The target was a lipase with this sequence: MTAFLLIWSPKKWPWPELPDVARRVATGIAVADVWGCGFARGILPGDRVFLHRVAMEPKGIFGSGYVTRAPYEVPDPATKRGYRLCIDFVYDWLVDAHQQVVIPRDSLRAHPFSVQTWDAQSSGTVIKPIAEGALEKRWAELTGKRKPPALGAPAGPVRSSKGSAHAAAAEARAPSAKTPAGKRPPER

The starting design was a minibinder of 65 residues: MSPADEIATRRVFQSALNDGREFFAKNRKNKDRRAAAARVLRLFITKARGEVKKELEELLKEVEQ

This is the structural model for those sequences.
Amino acid sequence: MTAFLLIWSPKKWPWPELPDVARRVATGIAVADVWGCGFARGILPGDRVFLHRVAMEPKGIFGSGYVTRAPYEVPDPATKRGYRLCIDFVYDWLVDAHQQVVIPRDSLRAHPFSVQTWDAQSSGTVIKPIAEGALEKRWAELTGKRKPPALGAPAGPVRSSKGSAHAAAAEARAPSAKTPAGKRPPER
Amino acid sequence: MSPADEIATRRVFQSALNDGREFFAKNRKNKDRRAAAARVLRLFITKARGEVKKELEELLKEVEQ
């Protein structure tokens, strides 16, 4: 399983539905979405995604999910190649990033996060394994959302939830979500 | 728990089932891609209920064979 970075720039797309989507995700129902993935054709169903808000404060990682549909072409006459690549994914965590993020951008300056380029120009960047390991640990501490075990690996599912007892956790908030998922304007 | 939320949730599971079937059909001989599909199916199975859950479980069985 590989993790990929999905970029949201509020300067390019305001995403007015985000508070409603985050509210629905917080209720635990299945909420799906679509995202451009640049030139990344190696994304597989089951791969991990993290959503990163750039360009405007609050900056940082504000959502996570899993790929449900590998990259497919969407017609886009505005591009040189005539299409863009998109993936479908399902959220397992999402906050209203108009108000707050889960992991602030500034906290990603420290090792081992610093090995990763977080401000990529497009979505679909692979998160380097050392940074992903630290990211998943921090994410689980703040949200309780853990990456599922690999296929065929024996798992002690509920017994492995013990890692989250940090008093110094970041100031994350998880709003409720009640709105059906919708299409987003294209990126690029 | 609204009726609109139930409809939207069912549509998400049905789409995941359709996408999973298409992906498995195209990748039957690729063990890594089958493992990836199984991870997604397991995630949806934990959230699904009723007949769509049973269909997801049946597809997972085929993917893992």

The site consisted mainly of strands and loops. From binder helix 1, V12 and F13 rested on target A30, and F23 on target P45. Helix 2 ran across target L44, P45, Y66, T68 and V90. All structures and binding effects described here were computed, and experiments would be needed to confirm them. Each round applied substitutions to the parent, the best binder up to that point.

Round 1 tested T9L+R42Y. Binder T9, in helix 1, grazed target I29 and A30, while R42, in helix 2, just reached target L151. Predicted binding was weaker, and the starting design remained the parent. The variant could not be placed reliably on the target, so its contacts offered no explanation.

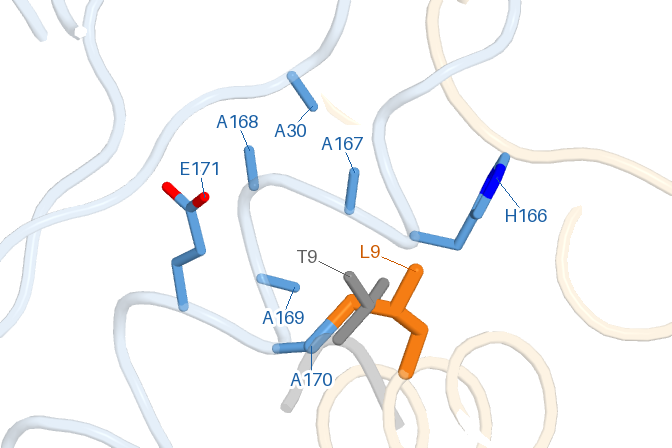
T9L near target A30 and H166 to E171, with the old side chain gray, the new one orange and target residues blue. The close-ups each come from a single predicted structure, whose polar contacts are dashed; the text goes by what most predictions agree on, which may be fewer bonds.

Round 2 made A36R in helix 2, where the alanine lay against target L44. By the model, this variant was more likely to bind. In a shifted pose, the arginine kept the L44 contact, hydrogen-bonded to the backbone of target P45 and formed a salt bridge with target D47. Arginine probably suited this spot because its hydrocarbon stem can cover a leucine while its charged tip reaches polar partners. A36R was carried forward.

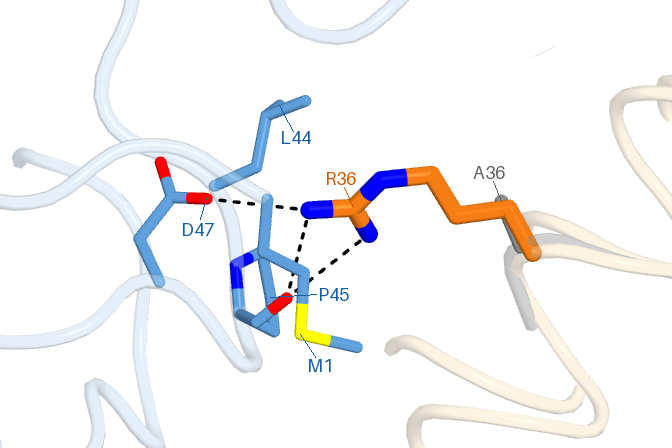
A36R beside target L44, P45 and D47, with the old binder laid onto the new pose.

In round 3, R36F+R42V replaced that arginine, with its links to target L44, P45 and D47, along with binder R42, which now had no steady partner. The predicted loss was large, and no dependable pose emerged. Phenylalanine can supply neither a salt bridge nor a side-chain hydrogen bond, a plausible cause, although R42V may have contributed.

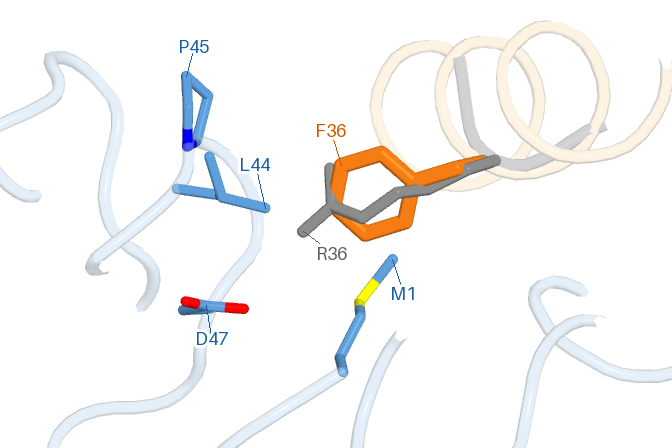
R36F laid onto the parent's pose, near target L44, P45 and D47.

Round 4 combined L43R+F44D in helix 2. Binder L43 had leaned on target Y66 and L151, and binder F44 on target T68. Predicted binding became much weaker. The variant's placement was uncertain, but putting two charges into a nonpolar contact would be expected to cost energy, since charged groups must shed water to be buried.

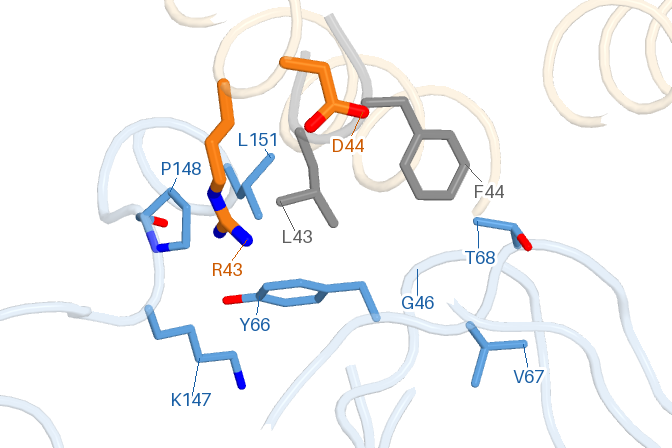
L43R+F44D laid onto the parent's pose, near target Y66, T68 and L151.

Round 5 introduced two lysines, R42K+L43K. Of the old residues, only L43 made steady contacts, with target Y66 and L151. The model rated the variant far less likely to bind and gave no trustworthy pose. Because R42K conserved its charge, the likelier cause was the exchange of leucine for a charged side chain at position 43.

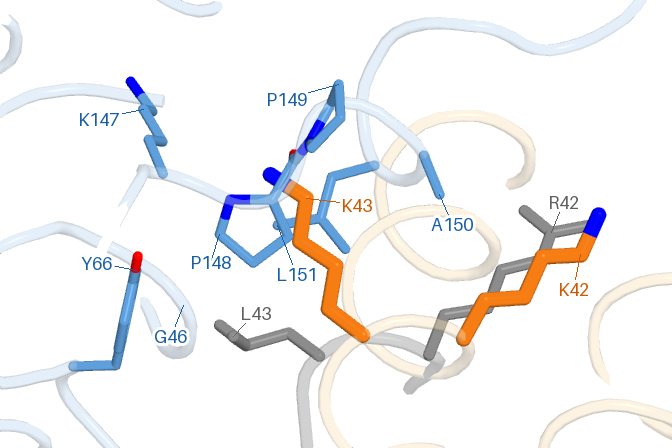
R42K+L43K laid onto the parent's pose, near target Y66, P148 and L151.

Round 6 tested F44V alone, shrinking the binder side chain that covered target T68. The result was a predicted loss. Valine found no steady partner, and the binder moved, pairing its D5 with target R24 and bringing its K47 against target A30. Nonpolar character alone seemed insufficient at position 44, which probably needed the reach of the ring. The parent still carried only A36R.

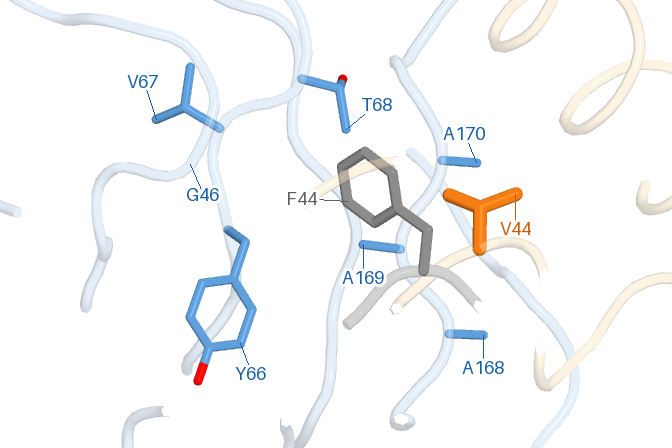
F44V with target G46, Y66, V67 and T68.

Round 7 paired V40G+L43F, about one helical turn apart. Binder V40 had sat on target P45 and G46, and L43 on target Y66 and L151. Predicted binding was much stronger, and both substitutions passed into the parent. In the new pose, G40 only brushed target G46 and Y66, whereas F43 lay against target Y66, Y91 and D92. Hydrogen bonds to the target backbone also appeared, from binder T9 to A30, from binder R36 to G42 and from the backbone of binder A37 to P45, while binder R39 left target L151. Glycine usually destabilizes a helix, but here removing a side chain may have let the helix settle closer while the ring covered more surface. This round did not separate the two effects.

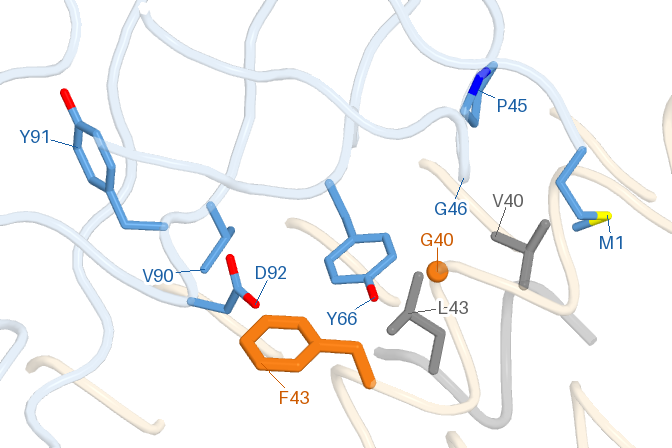
V40G+L43F with target P45, G46, Y66, Y91 and D92.

Round 8 placed a leucine in each helix, F13L+K47L. Binder F13 had touched target A30, and K47 had no lasting contact in this parent. A predicted gain followed, and both were kept. The pose shifted, both leucines met target A30, and binder V12 lost contact with target V90. Enclosing the small alanine with nonpolar side chains may have helped, though neither substitution could be credited alone.

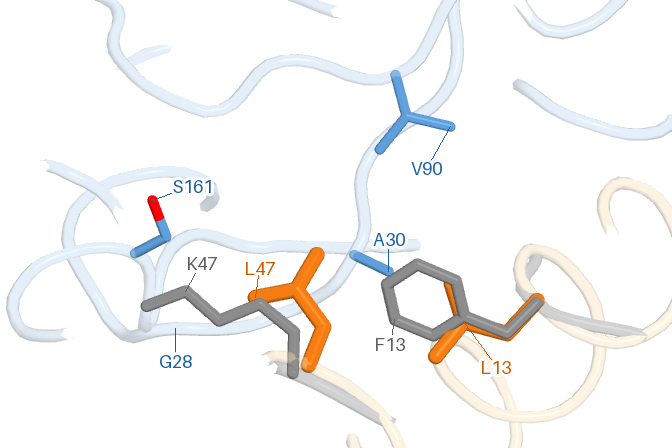
F13L+K47L near target G28, A30 and V90, with the old binder laid onto the new pose.

Round 9 made R36T+L47M. Binder R36 had lain along target T2 and L44 and bonded to target G42 and D47, while binder L47 touched target A30. The variant was much less likely to bind, by the model. Methionine preserved the A30 contact, but threonine merely touched target D47, and the backbone bond between binder A37 and target P45 disappeared. New contacts elsewhere, including a hydrogen bond from binder R39 to target Y66, did not compensate. Losing the arginine's network was the more probable cause.

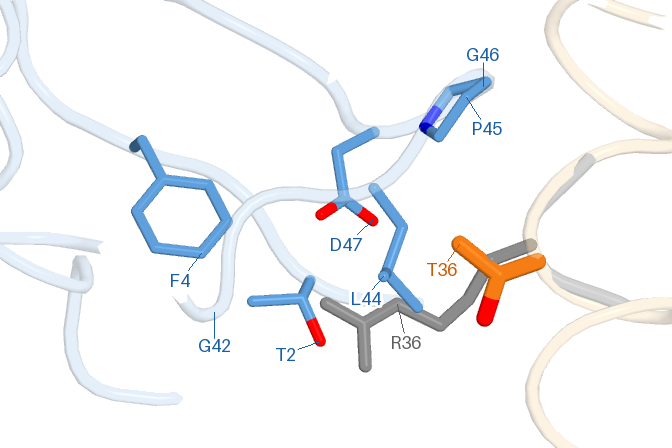
R36T among target T2, G42, L44, P45 and D47.

Round 10 restored leucine through F43L, removing a ring that spanned target Y66, V90, Y91 and D92. Predicted binding weakened sharply. In an altered pose, leucine kept target Y66 and D92 and reached P148, but missed V90 and Y91. This single substitution isolated the value of F43 in a binder carrying G40, and suggested that a broad, flat ring fitted these strand residues better than a branched chain.

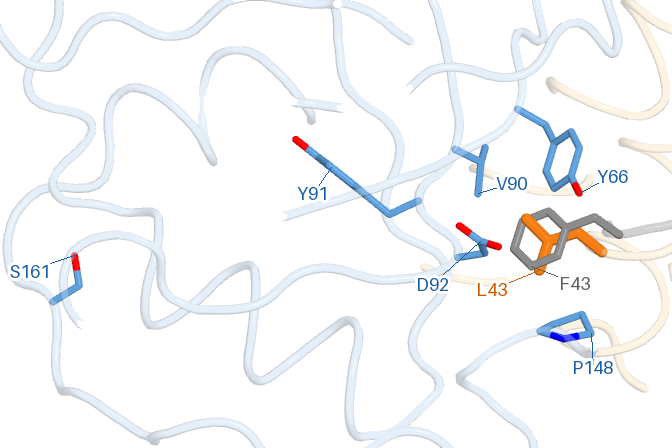
F43L against target Y66, V90, Y91, D92 and P148.

In round 11, T9S removed a methyl group from a binder residue that touched target A30 and hydrogen-bonded to its backbone. Predicted binding was essentially unchanged, and the parent kept threonine. Despite a shift in pose, serine made the same bond and contacted target I29 and A30, so the shared hydroxyl appeared to matter more than the methyl.

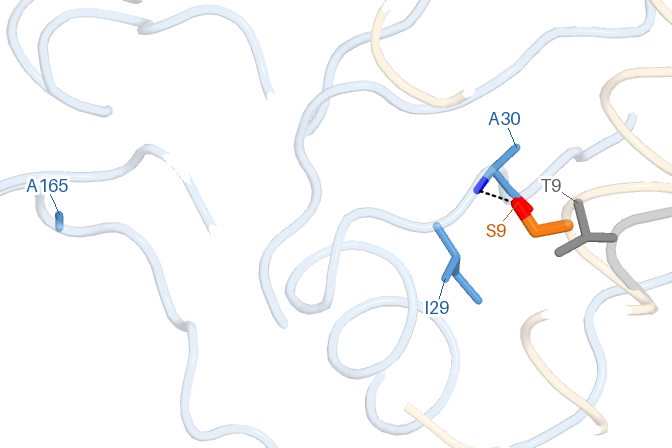
T9S beside target I29, A30 and A165.

Round 12 enlarged two alanines with A8K+A37L. Binder A8 had no regular partner, and A37 bonded to target P45 backbone to backbone. The model found the variant about as likely to bind, and it was not retained. Lysine skimmed target A167, while leucine kept the backbone bond and added side-chain contact with P45. A bond made by the main chain can survive a change of side chain, which probably explained the tolerance at position 37.

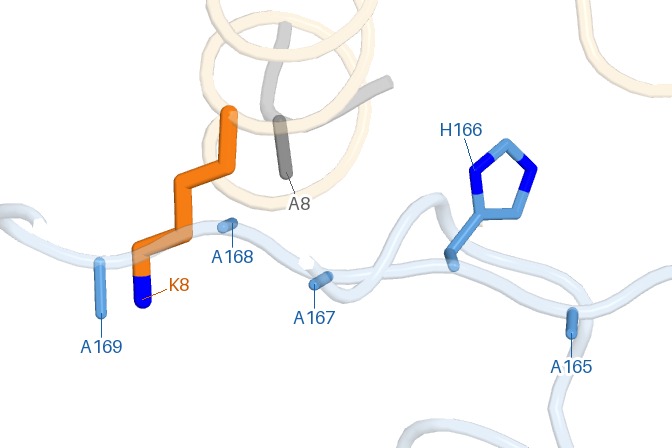
A8K near target A165 to A169.

Round 13 tested D5A+R36K. Binder D5 had rested on target I29, and R36 engaged target T2, G42, L44 and D47. There was a large predicted loss. Alanine scarcely reached I29. Lysine still lay on T2 and L44 but made neither the G42 hydrogen bond nor the D47 salt bridge, and binder A37 lost its bond to target P45. Positive charge alone apparently could not replace arginine's forked group of hydrogen-bond donors, although D5A may have shared the blame.

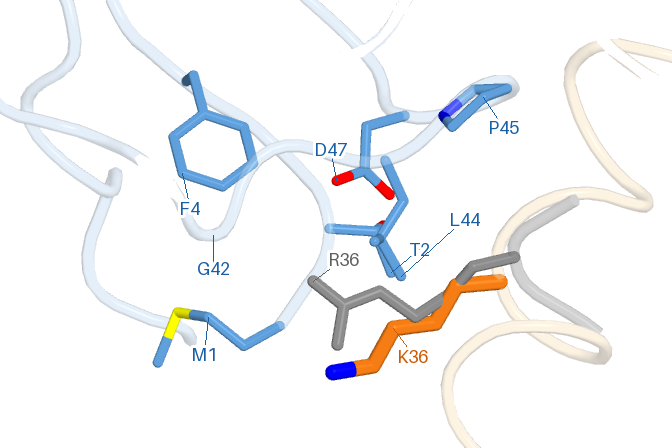
R36K among target T2, G42, L44, P45 and D47.

Round 14 made V12W in helix 1, where valine contacted target A30 and A32. This left the design less likely to bind, by the model. Tryptophan reached target A30, T68 and V90, but the pose changed, separating binder L13 from target A30 and binder F23 from target L44. The bulky ring seemed to win its contacts at the expense of the rest of the helix.

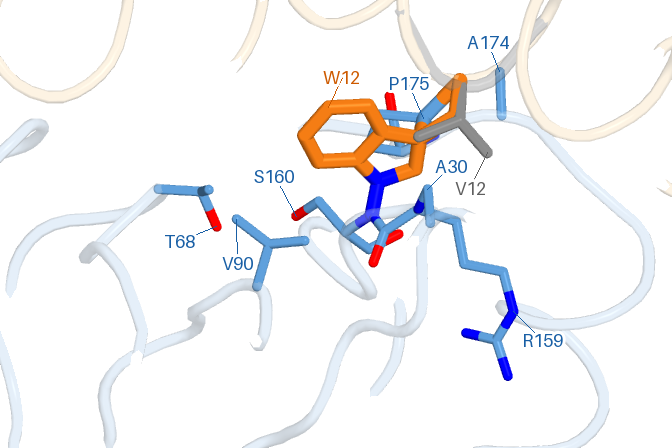
V12W near target A30, T68 and V90, with the old binder laid onto the new pose.

Round 15 applied A8V to a binder alanine with no steady target contact. Neither a gain nor a loss was predicted, and the parent stood. Valine made only glancing contact with target I29, A30, A167 and A169. Like the earlier lysine, it suggested that position 8 lay on the rim of the interface.

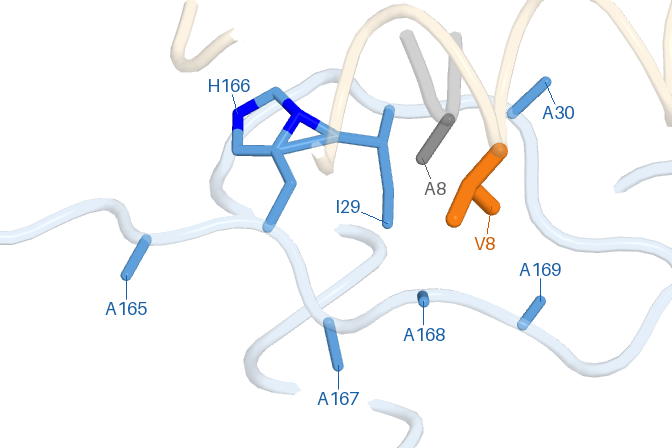
A8V near target I29, A30, A167 and A169.

Round 16 combined R39Y+L47H. Binder R39 had hydrogen-bonded to the backbone of target T2, and L47 lay on target A30. Predicted binding was weaker. Tyrosine rested on target M1 instead, while histidine bonded to the backbone of target S164 and touched A165 and A167. The pose moved, and binder F44 lost target Y66. Either substitution could have been responsible, since each gave up an existing contact.

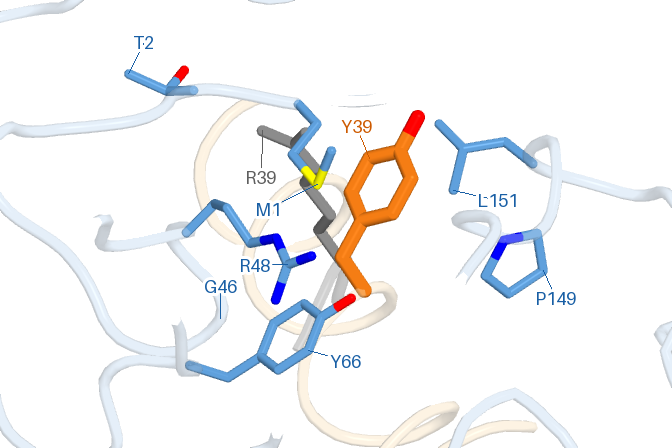
R39Y with target M1, T2, R48 and Y66.

Round 17 tested D19M in helix 1. The aspartate had formed a salt bridge with target R173 but also sat near the like charge of target D88. Predicted binding stayed about level, so the parent was retained. In a shifted pose, methionine lay against target R69, and binder A16 met target T68. Relief from repulsion and the new packing may have offset the lost salt bridge.

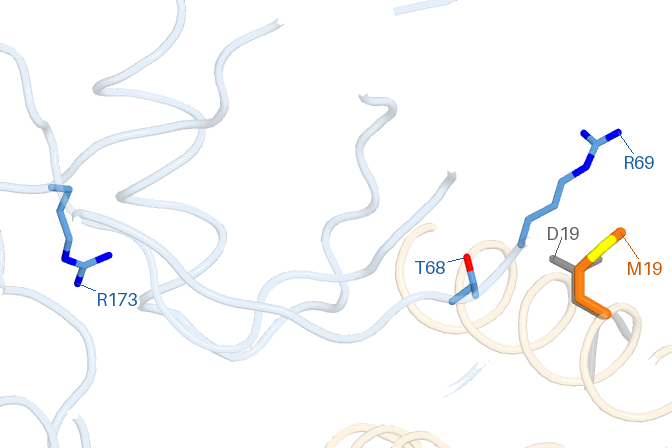
D19M with target T68, R69 and R173.

The best design of the series was the variant from round 8, which carried F13L+A36R+V40G+L43F+K47L. It had a confidently modelled interface and far stronger predicted binding than the start. Its sequence was: MSPADEIATRRVLQSALNDGREFFAKNRKNKDRRARAARGLRFFITLARGEVKKELEELLKEVEQ

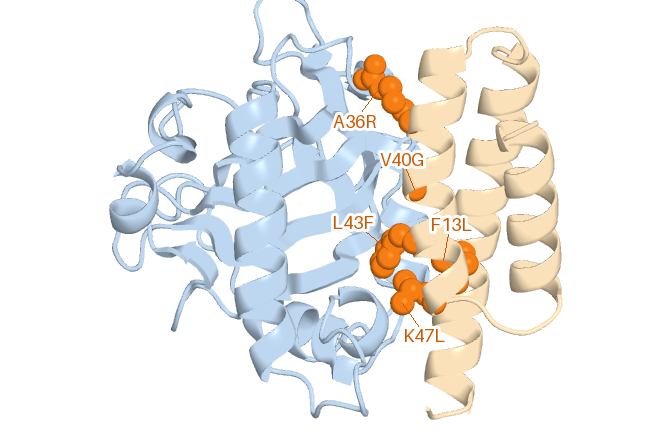
The final complex, with the target pale blue, the binder pale orange and the side chains that differ from the start as orange spheres.

Against this lipase, the predictions favored an interface carried chiefly by binder positions 36, 43 and 44. Position 36 did best as arginine, covering target L44 while bonding to target D47 and the nearby backbone. Positions 43 and 44 did best as phenylalanines, spread over target Y66, T68 and V90 to D92. Glycine at 40 was favored in company with F43, and leucines at 13 and 47 were favored as a pair around target A30. Either threonine or serine served at position 9, and positions 8, 19 and 37 tolerated the substitutions tried.

The predictions argued against smaller aliphatic side chains at 43 or 44 and against tryptophan at 12. On the evidence of paired substitutions, they also disfavored charges at 43 and 44, changing R39 and L47 together to tyrosine and histidine, and replacing R36, even with lysine.